Engineer: The target is a TOG domain-containing protein from Amniota, possibly just one domain of it: GALGALGWVYAIREAATSNLRKLVERFGQDWAQGTIVPKVLAMATDPNYLHRMTTLFCINVLSEVCGQEITTKQMLPTVLRMAADAVANVRFNVAKSLQRIGPILDSRWGDVTPLWGQP

The starting design is an 81-residue minibinder: EEEELAEEIEKVIKKMIKEYMKLVDKIEKKVKKSSDESEEEKDEDIKKLKKLKKFLKRYYRKGPEAKENFFLDLLLFLHQL

The two are predicted to dock like this:
């Protein structure tokens, strides 16, 4: 239907994204670094590729609210390791995450052109 | 002070879970009343919504440390629907 499975699932996921952002904004980057960020990064090596894709989705959200230091020192190394993931869909989503994080990166760091210059 | 922060975090997450339960109930009512969906589509959506409602009730009852995982687990759950 018009609001079938994609519609209401998407709405709930967007609300979850908004709430995750609100939690970090309310309780601070230090809390997120000690509680949420490690748990998100641990999913990057999960044998289920859907969990590895969830890692990238969460990193995209957290990079907006956790600041440059946490993003570049903790989350970005994990994203770069995932560029070699066995699953193509994960590799595609790594490229999208790097695009999203790019404005946060140091200018020298942005010289990872092969990852960003290729679809 | 650390105990006070943990209590505050649990309180906020618990309230958010309640809001998700209300949202799921509203969506379930809309699906049941829809004239635009086949009965098969309605049955599948209602089955998925019931699974999500059980997930929410389970997290509502969990302790403070477990609730900190709620949003990550919710996102994982939604990917599997």
């Amino acid at each position: 239907g018009a609001l079938g499975a994609l519609g209401w699932v998407y709405a709930i996921r967007e609300a979850a994204t908004s709430n995750l952002r609100k939690l970090v904004e309310r309780f601070g980057q230090d809390w997120a670094q000690g509680t949420i960020v490690p748990k998100v990064l641990a999913m990057a090596t999960d044998p289920n590729y859907l969990h590895r894709m969830t890692t990238l989705f969460c990193i995209n959200v957290l990079s907006e609210v956790c600041g440059q230091e946490i993003t570049t020192k903790q989350m970005l190394p994990t994203v770069l390791r995932m560029a070699a993931d066995a699953v193509a869909n994960v590799r595609f989503n790594v490229a999208k995450s790097l695009q999203r994080i790019g404005p946060i990166l140091d200018s020298r760091w942005g010289d990872v052109t092969p990852l960003w210059g290729q679809p | 002070e650390e105990e006070e922060l943990a209590e505050e975090i649990e309180k906020v997450i618990k309230k958010m879970i309640k809001e998700y339960m209300k949202l799921v109930d509203k969506i379930e009512k809309k699906v049941k009343k829809s004239s635009d969906e086949s009965e098969e589509e309605k049955d599948e959506d209602i089955k998925k919504l019931k699974k999500l409602k059980k997930f929410l009730k389970r997290y509502y009852r969990k302790g403070p440390e477990a609730k900190e995982n709620f949003f990550l687990d919710l996102l994982l759950f939604l990917h599997q629907l």

How does it sit?

Analyst: All structures and binding effects here come from prediction, with no laboratory measurement behind them. The binder's first helix lies along the target's Ala15, Asn19, Leu23, Phe27 and Trp31, and its second meets the target's Trp8. Its third sets Phe71, Leu72, Leu75, Leu76 and Leu78 against a largely nonpolar helical surface.

Engineer: What does L72I do? The binder's Leu72 rests against the target's Lys39, Val40 and Cys58.

Analyst: It is computed to be favorable, and this mutant becomes the current lead. Ile72 keeps Lys39 and Val40, leaves Cys58, and reaches the target's Ile36 and Met43. Both side chains are equally large, so branching nearer the backbone probably suits this hydrophobic patch.

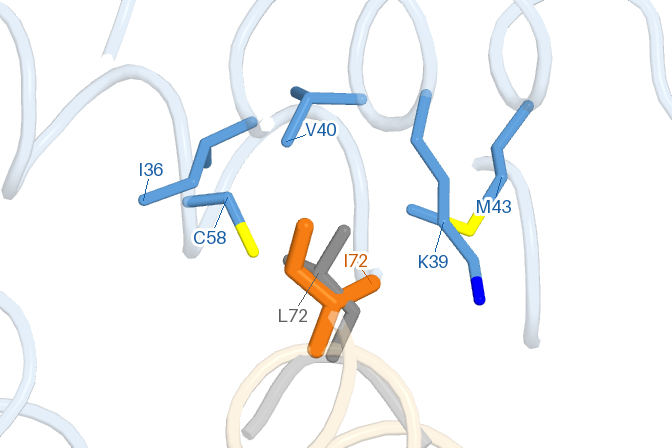
L72I, with the old side chain gray, the new one orange, and the target's Ile36, Lys39, Val40, Met43 and Cys58 blue. The close-ups each come from a single predicted structure, whose polar contacts are dashed; the discussion ignores those that don't recur across predictions.

Engineer: And H79R? The binder's His79 touches and hydrogen-bonds to the target's Thr54.

Analyst: This is computed to be favorable too, and is carried forward. Arg79 keeps the hydrogen bond and lies against the target's Leu50 and Met53. That added packing by its long side chain seems to outweigh the nearby like charge of the target's Arg13.

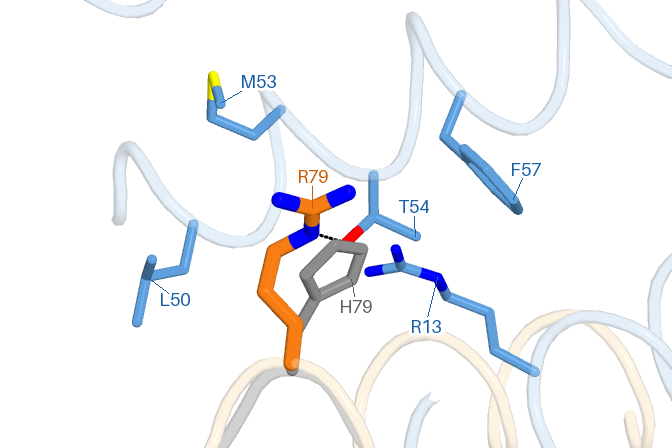
H79R beside the target's Arg13, Leu50, Met53, Thr54 and Phe57.

Engineer: In the current lead, the binder's Asn69 leans on the target's Lys39. What about N69F?

Analyst: The substitution is computed to be favorable and stays. Phe69 also meets Lys39, and its ring may cover the lysine's hydrocarbon stem better. Elsewhere, the binder's Ile72 gains the target's Cys58 and its Leu74 gains Ala16, so some benefit could be indirect.

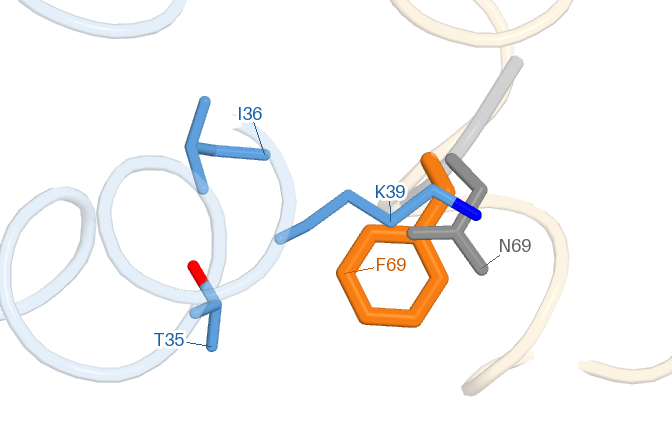
N69F near the target's Thr35, Ile36 and Lys39.

Engineer: Take F69N with L76I. The binder's Phe69 touches the target's Lys39, and its Leu76 touches Met43, His51 and Thr54.

Analyst: The pair is computed to be unfavorable and is dropped. Asn69 touches Lys39 and hydrogen-bonds to it, while Ile76 keeps leucine's partners. Giving up the ring that just helped is a plausible cause, though this mutant cannot separate the substitutions.

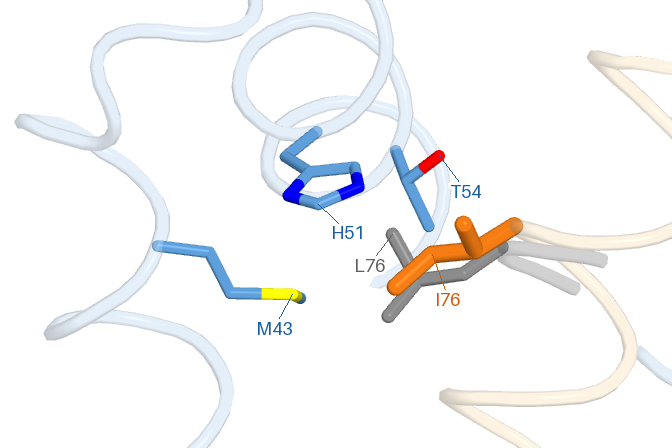
L76I among the target's Met43, His51 and Thr54.

Engineer: How about E68Q with L75F? The binder's Glu68 lies against the target's Trp31, and its Leu75 against Ala16 and Phe57.

Analyst: Together they are computed to be favorable, and both join the current lead. Gln68 hydrogen-bonds to Trp31. Phe75 keeps leucine's partners and adds the target's Arg13, Thr17 and Cys58. The binder's first helix adjusts too, with Val12 gaining the target's Leu23 and Tyr20 trading Ile12 for Ala16. The ring may fill a roomy pocket, but neither substitution can claim the gain alone.

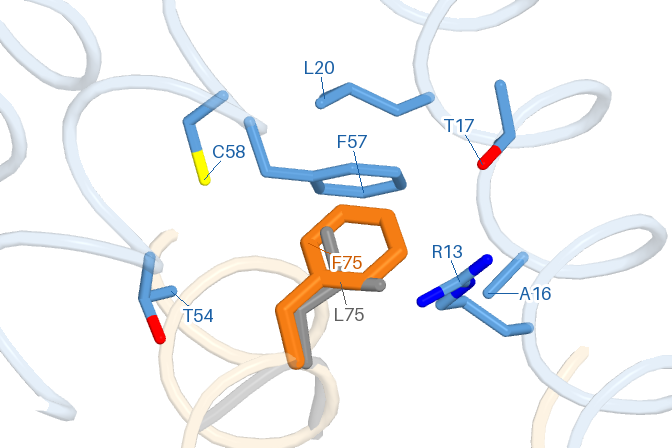
L75F amid the target's Arg13, Ala16, Thr17, Leu20, Thr54, Phe57 and Cys58.

Engineer: The binder's Phe75 now spans the target's Arg13, Ala16, Thr17, Phe57 and Cys58. What happens with F75V?

Analyst: That is computed to be unfavorable, so phenylalanine stays. Val75 reaches only the target's Arg13 and Thr54, and the binder's Val12 loses the target's Leu23. Valine is probably too small to fill the pocket.

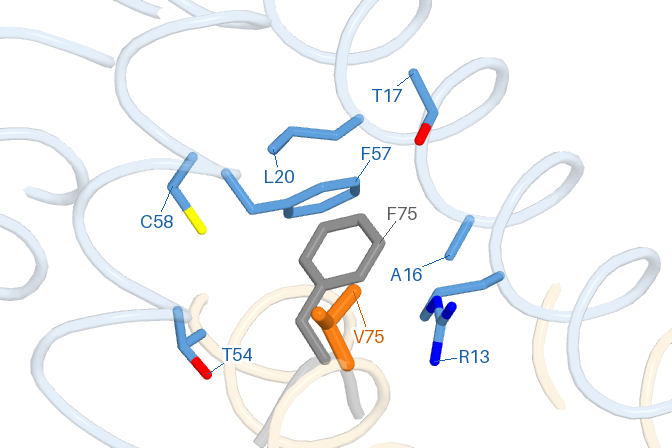
F75V amid the target's Arg13, Ala16, Thr17, Leu20, Thr54, Phe57 and Cys58.

Engineer: Consider D36E with D45N. The binder's Asp36, in a loop, has no lasting target contact, and its Asp45, in the second helix, grazes the target's Gly4 and Trp8.

Analyst: The combination is computed to be neutral, leaving the current lead unchanged. Glu36 brushes the target's Gly1, while Asn45 meets Ala5 and hydrogen-bonds to Trp8. These contacts at the interface's edge apparently add little.

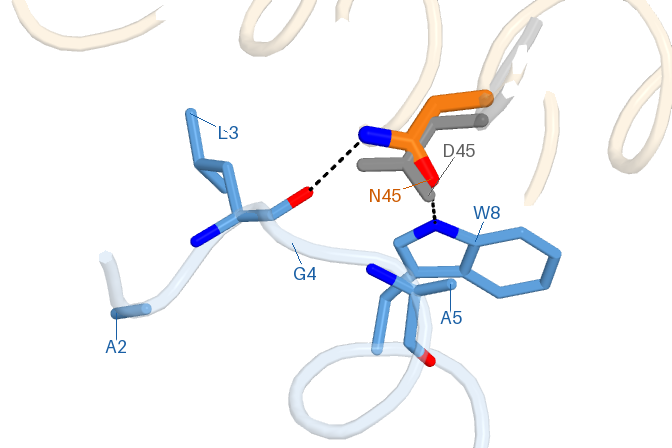
D45N near the target's Ala2, Leu3, Gly4, Ala5 and Trp8.

Engineer: And K32R? The binder's Lys32, in the first helix, has no stable partner on the target.

Analyst: It is computed to make no real difference and is not kept. Arg32 finds no partner either, as expected when one positive side chain replaces another away from the interface.

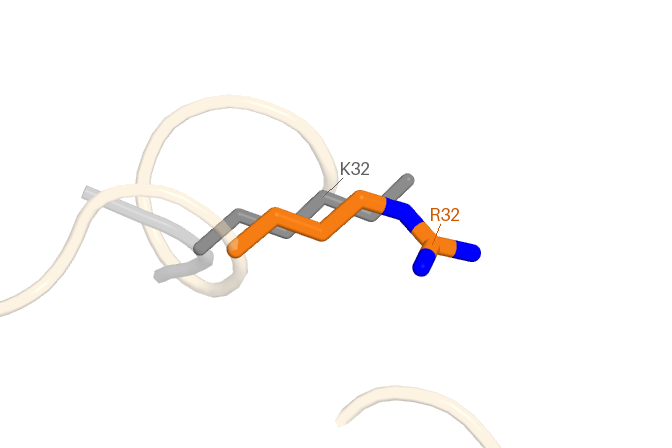
K32R, with no target residue close enough to draw.

Engineer: What of M16D with D43K? The binder's Met16 lies on the target's Asn19 and Leu23, while its Asp43 makes no persistent contact.

Analyst: This mutant is computed to be neutral and is set aside. Asp16 retains Asn19 but loses Leu23, and Lys43 stays clear of the target. Either both matter little or their effects cancel.

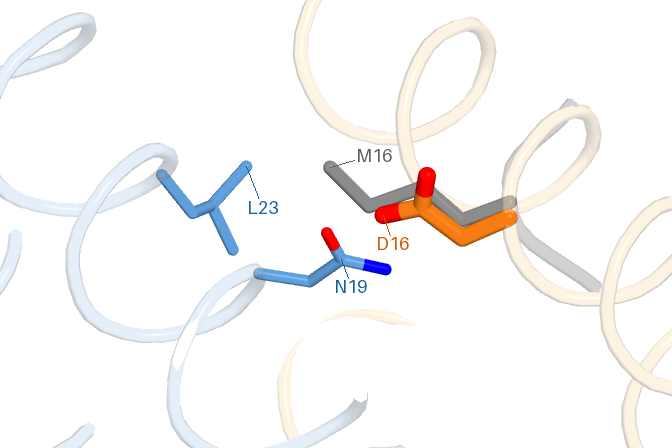
M16D beside the target's Asn19 and Leu23.

Engineer: Then M16D alone, replacing the methionine that touches the target's Asn19 and Leu23?

Analyst: It too is computed to be neutral, and Met16 remains. Asp16 again touches only Asn19. Losing Leu23 may be tolerable because the binder's Val12, Ile13 and Phe71 also cover it in the current lead.

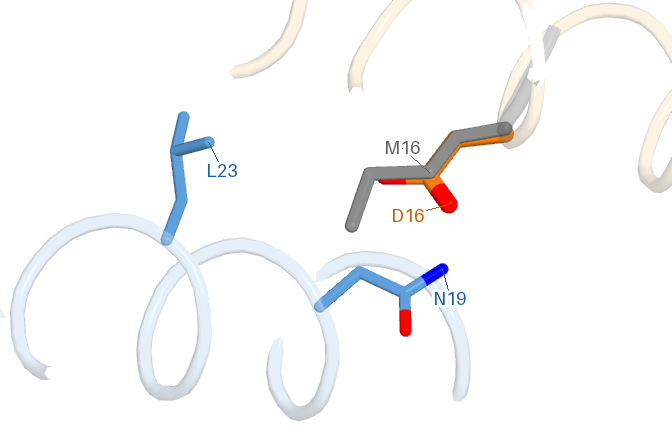
M16D alone, with the target's Asn19 and Leu23.

Engineer: And D45N alone, where the binder's aspartate skims the target's Gly4 and Trp8?

Analyst: The effect is computed to be negligible, so it is not adopted. Asn45 again meets Ala5 and hydrogen-bonds to Trp8. An exposed hydrogen bond competes with water, which may be why it earns so little.

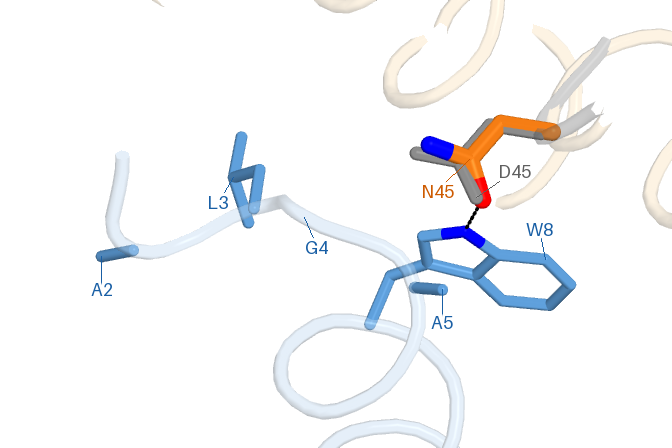
D45N alone, near the target's Ala2, Leu3, Gly4, Ala5 and Trp8.

Engineer: What does F75I do? The binder's ring there contacts the target's Arg13, Ala16, Thr17, Phe57 and Cys58.

Analyst: The change is computed to be unfavorable and is discarded. Ile75 holds only Ala16 and Phe57, as leucine did. The binder's Val12 also loses the target's Leu23, and its Leu76 loses Met43. Taken with valine, this suggests the pocket needs a ring's bulk as well as hydrophobicity.

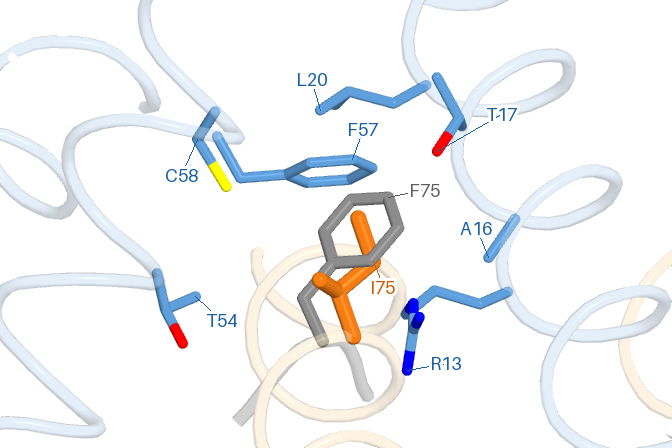
F75I amid the target's Arg13, Ala16, Thr17, Leu20, Thr54, Phe57 and Cys58.

Engineer: Take D36E with L49A. The binder's Asp36 has no regular partner, and its Leu49 rests on the target's Trp8.

Analyst: They are computed to be neutral together, and neither is retained. Glu36 makes no lasting contact, while Ala49 still touches Trp8. A methyl group may be enough there.

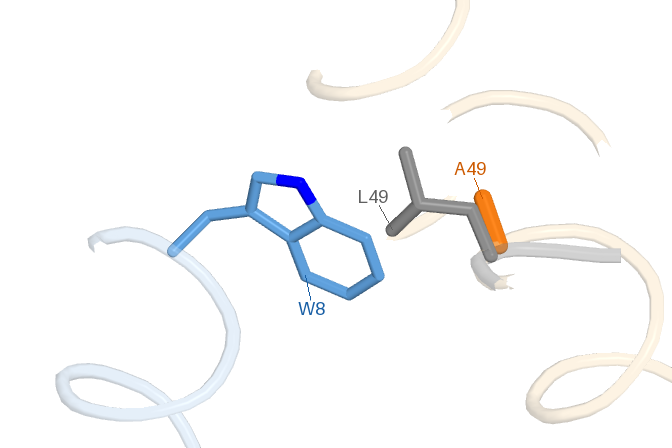
L49A beside the target's Trp8.

Engineer: And D36E by itself, at that loop aspartate with no firm hold on the target?

Analyst: This is computed to be neutral, so Asp36 stays. Glutamate carries the same charge slightly farther out and still finds no steady partner.

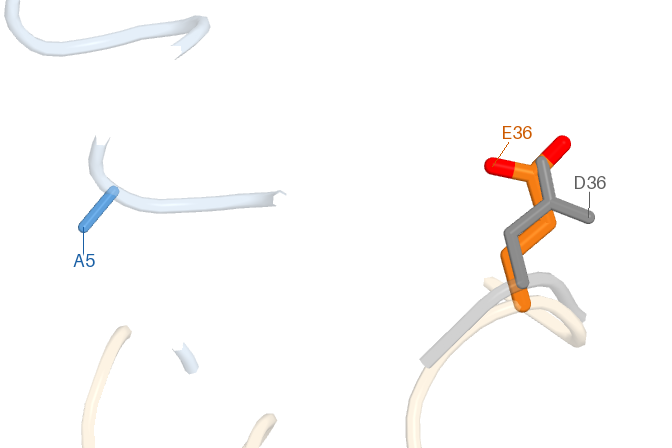
D36E near the target's Ala5.

Engineer: How does L76V fare? The binder's Leu76 sits against the target's Met43, His51 and Thr54.

Analyst: It is computed to leave binding about the same, and leucine remains. Val76 keeps the same partners, so the site seems to accept a smaller branched side chain. That points, indirectly, to F69N as the cause of the earlier loss alongside L76I.

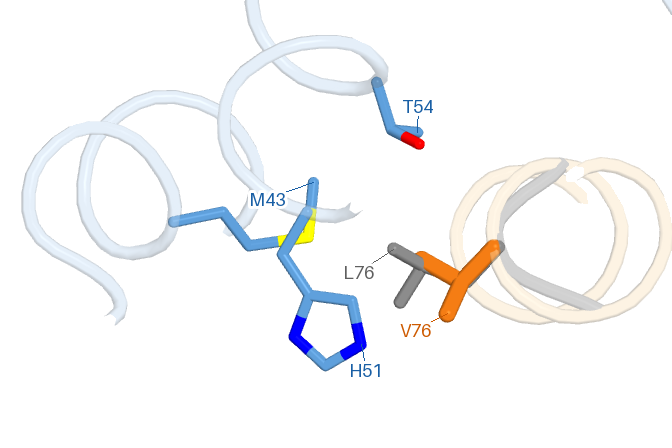
L76V among the target's Met43, His51 and Thr54.

Engineer: What about D43K alone? The binder's Asp43, in the second helix, has no consistent target contact.

Analyst: The charge reversal is computed to be neutral and is not taken up. Lys43 also stays off the target, probably too distant for its charge to matter.

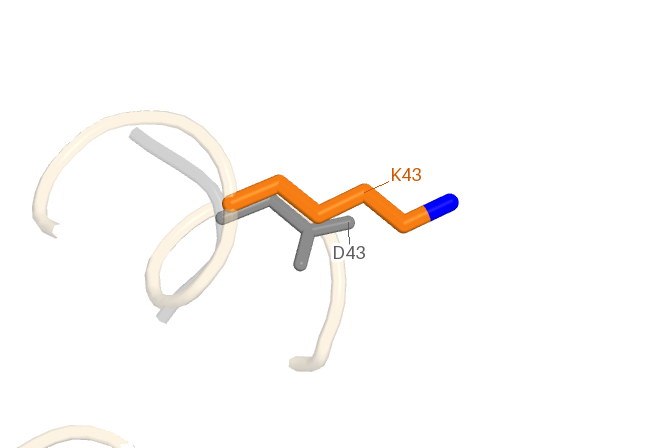
D43K, with no target residue close enough to draw.

Engineer: Which design is best overall?

Analyst: The mutant carrying E68Q, N69F, L72I, L75F and H79R, all in the third helix. It is predicted to be far better than the start, with a confidently modelled interface. Its sequence is: EEEELAEEIEKVIKKMIKEYMKLVDKIEKKVKKSSDESEEEKDEDIKKLKKLKKFLKRYYRKGPEAKQFFFIDLFLFLRQL

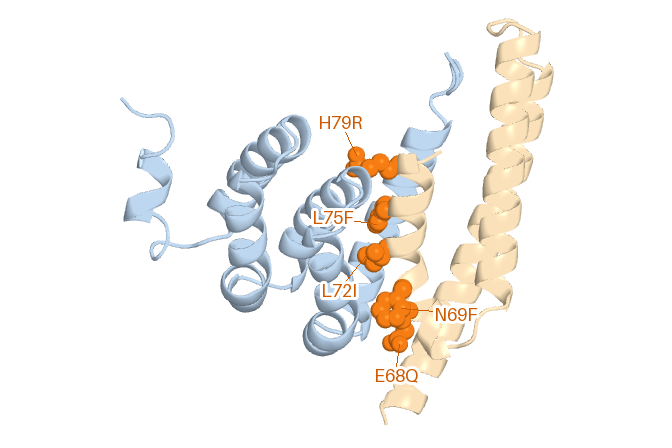
The final complex, with the target pale blue, the binder pale orange, and side chains that differ from the start as orange spheres.

Engineer: So what does this target want from a binder?

Analyst: The predictions favor close packing along the binder's third helix. They prefer phenylalanine at 75, between the target's Ala16, Phe57 and Cys58; isoleucine at 72, against Ile36, Val40 and Met43; and phenylalanine at 69, over Lys39. Arginine suits 79, reaching the target's Leu50 and Met53 while bonding to Thr54. Glutamine at 68 bonds to the target's Trp31, though its own contribution is unresolved, and 76 accepts leucine or valine.

The first helix supplies nonpolar cover for the target's Leu23 and Phe27, while the substitutions at binder positions 16, 32, 36, 43, 45 and 49 are predicted to matter little. The models argue against smaller aliphatic side chains at 75 and, less directly, against returning to asparagine at 69.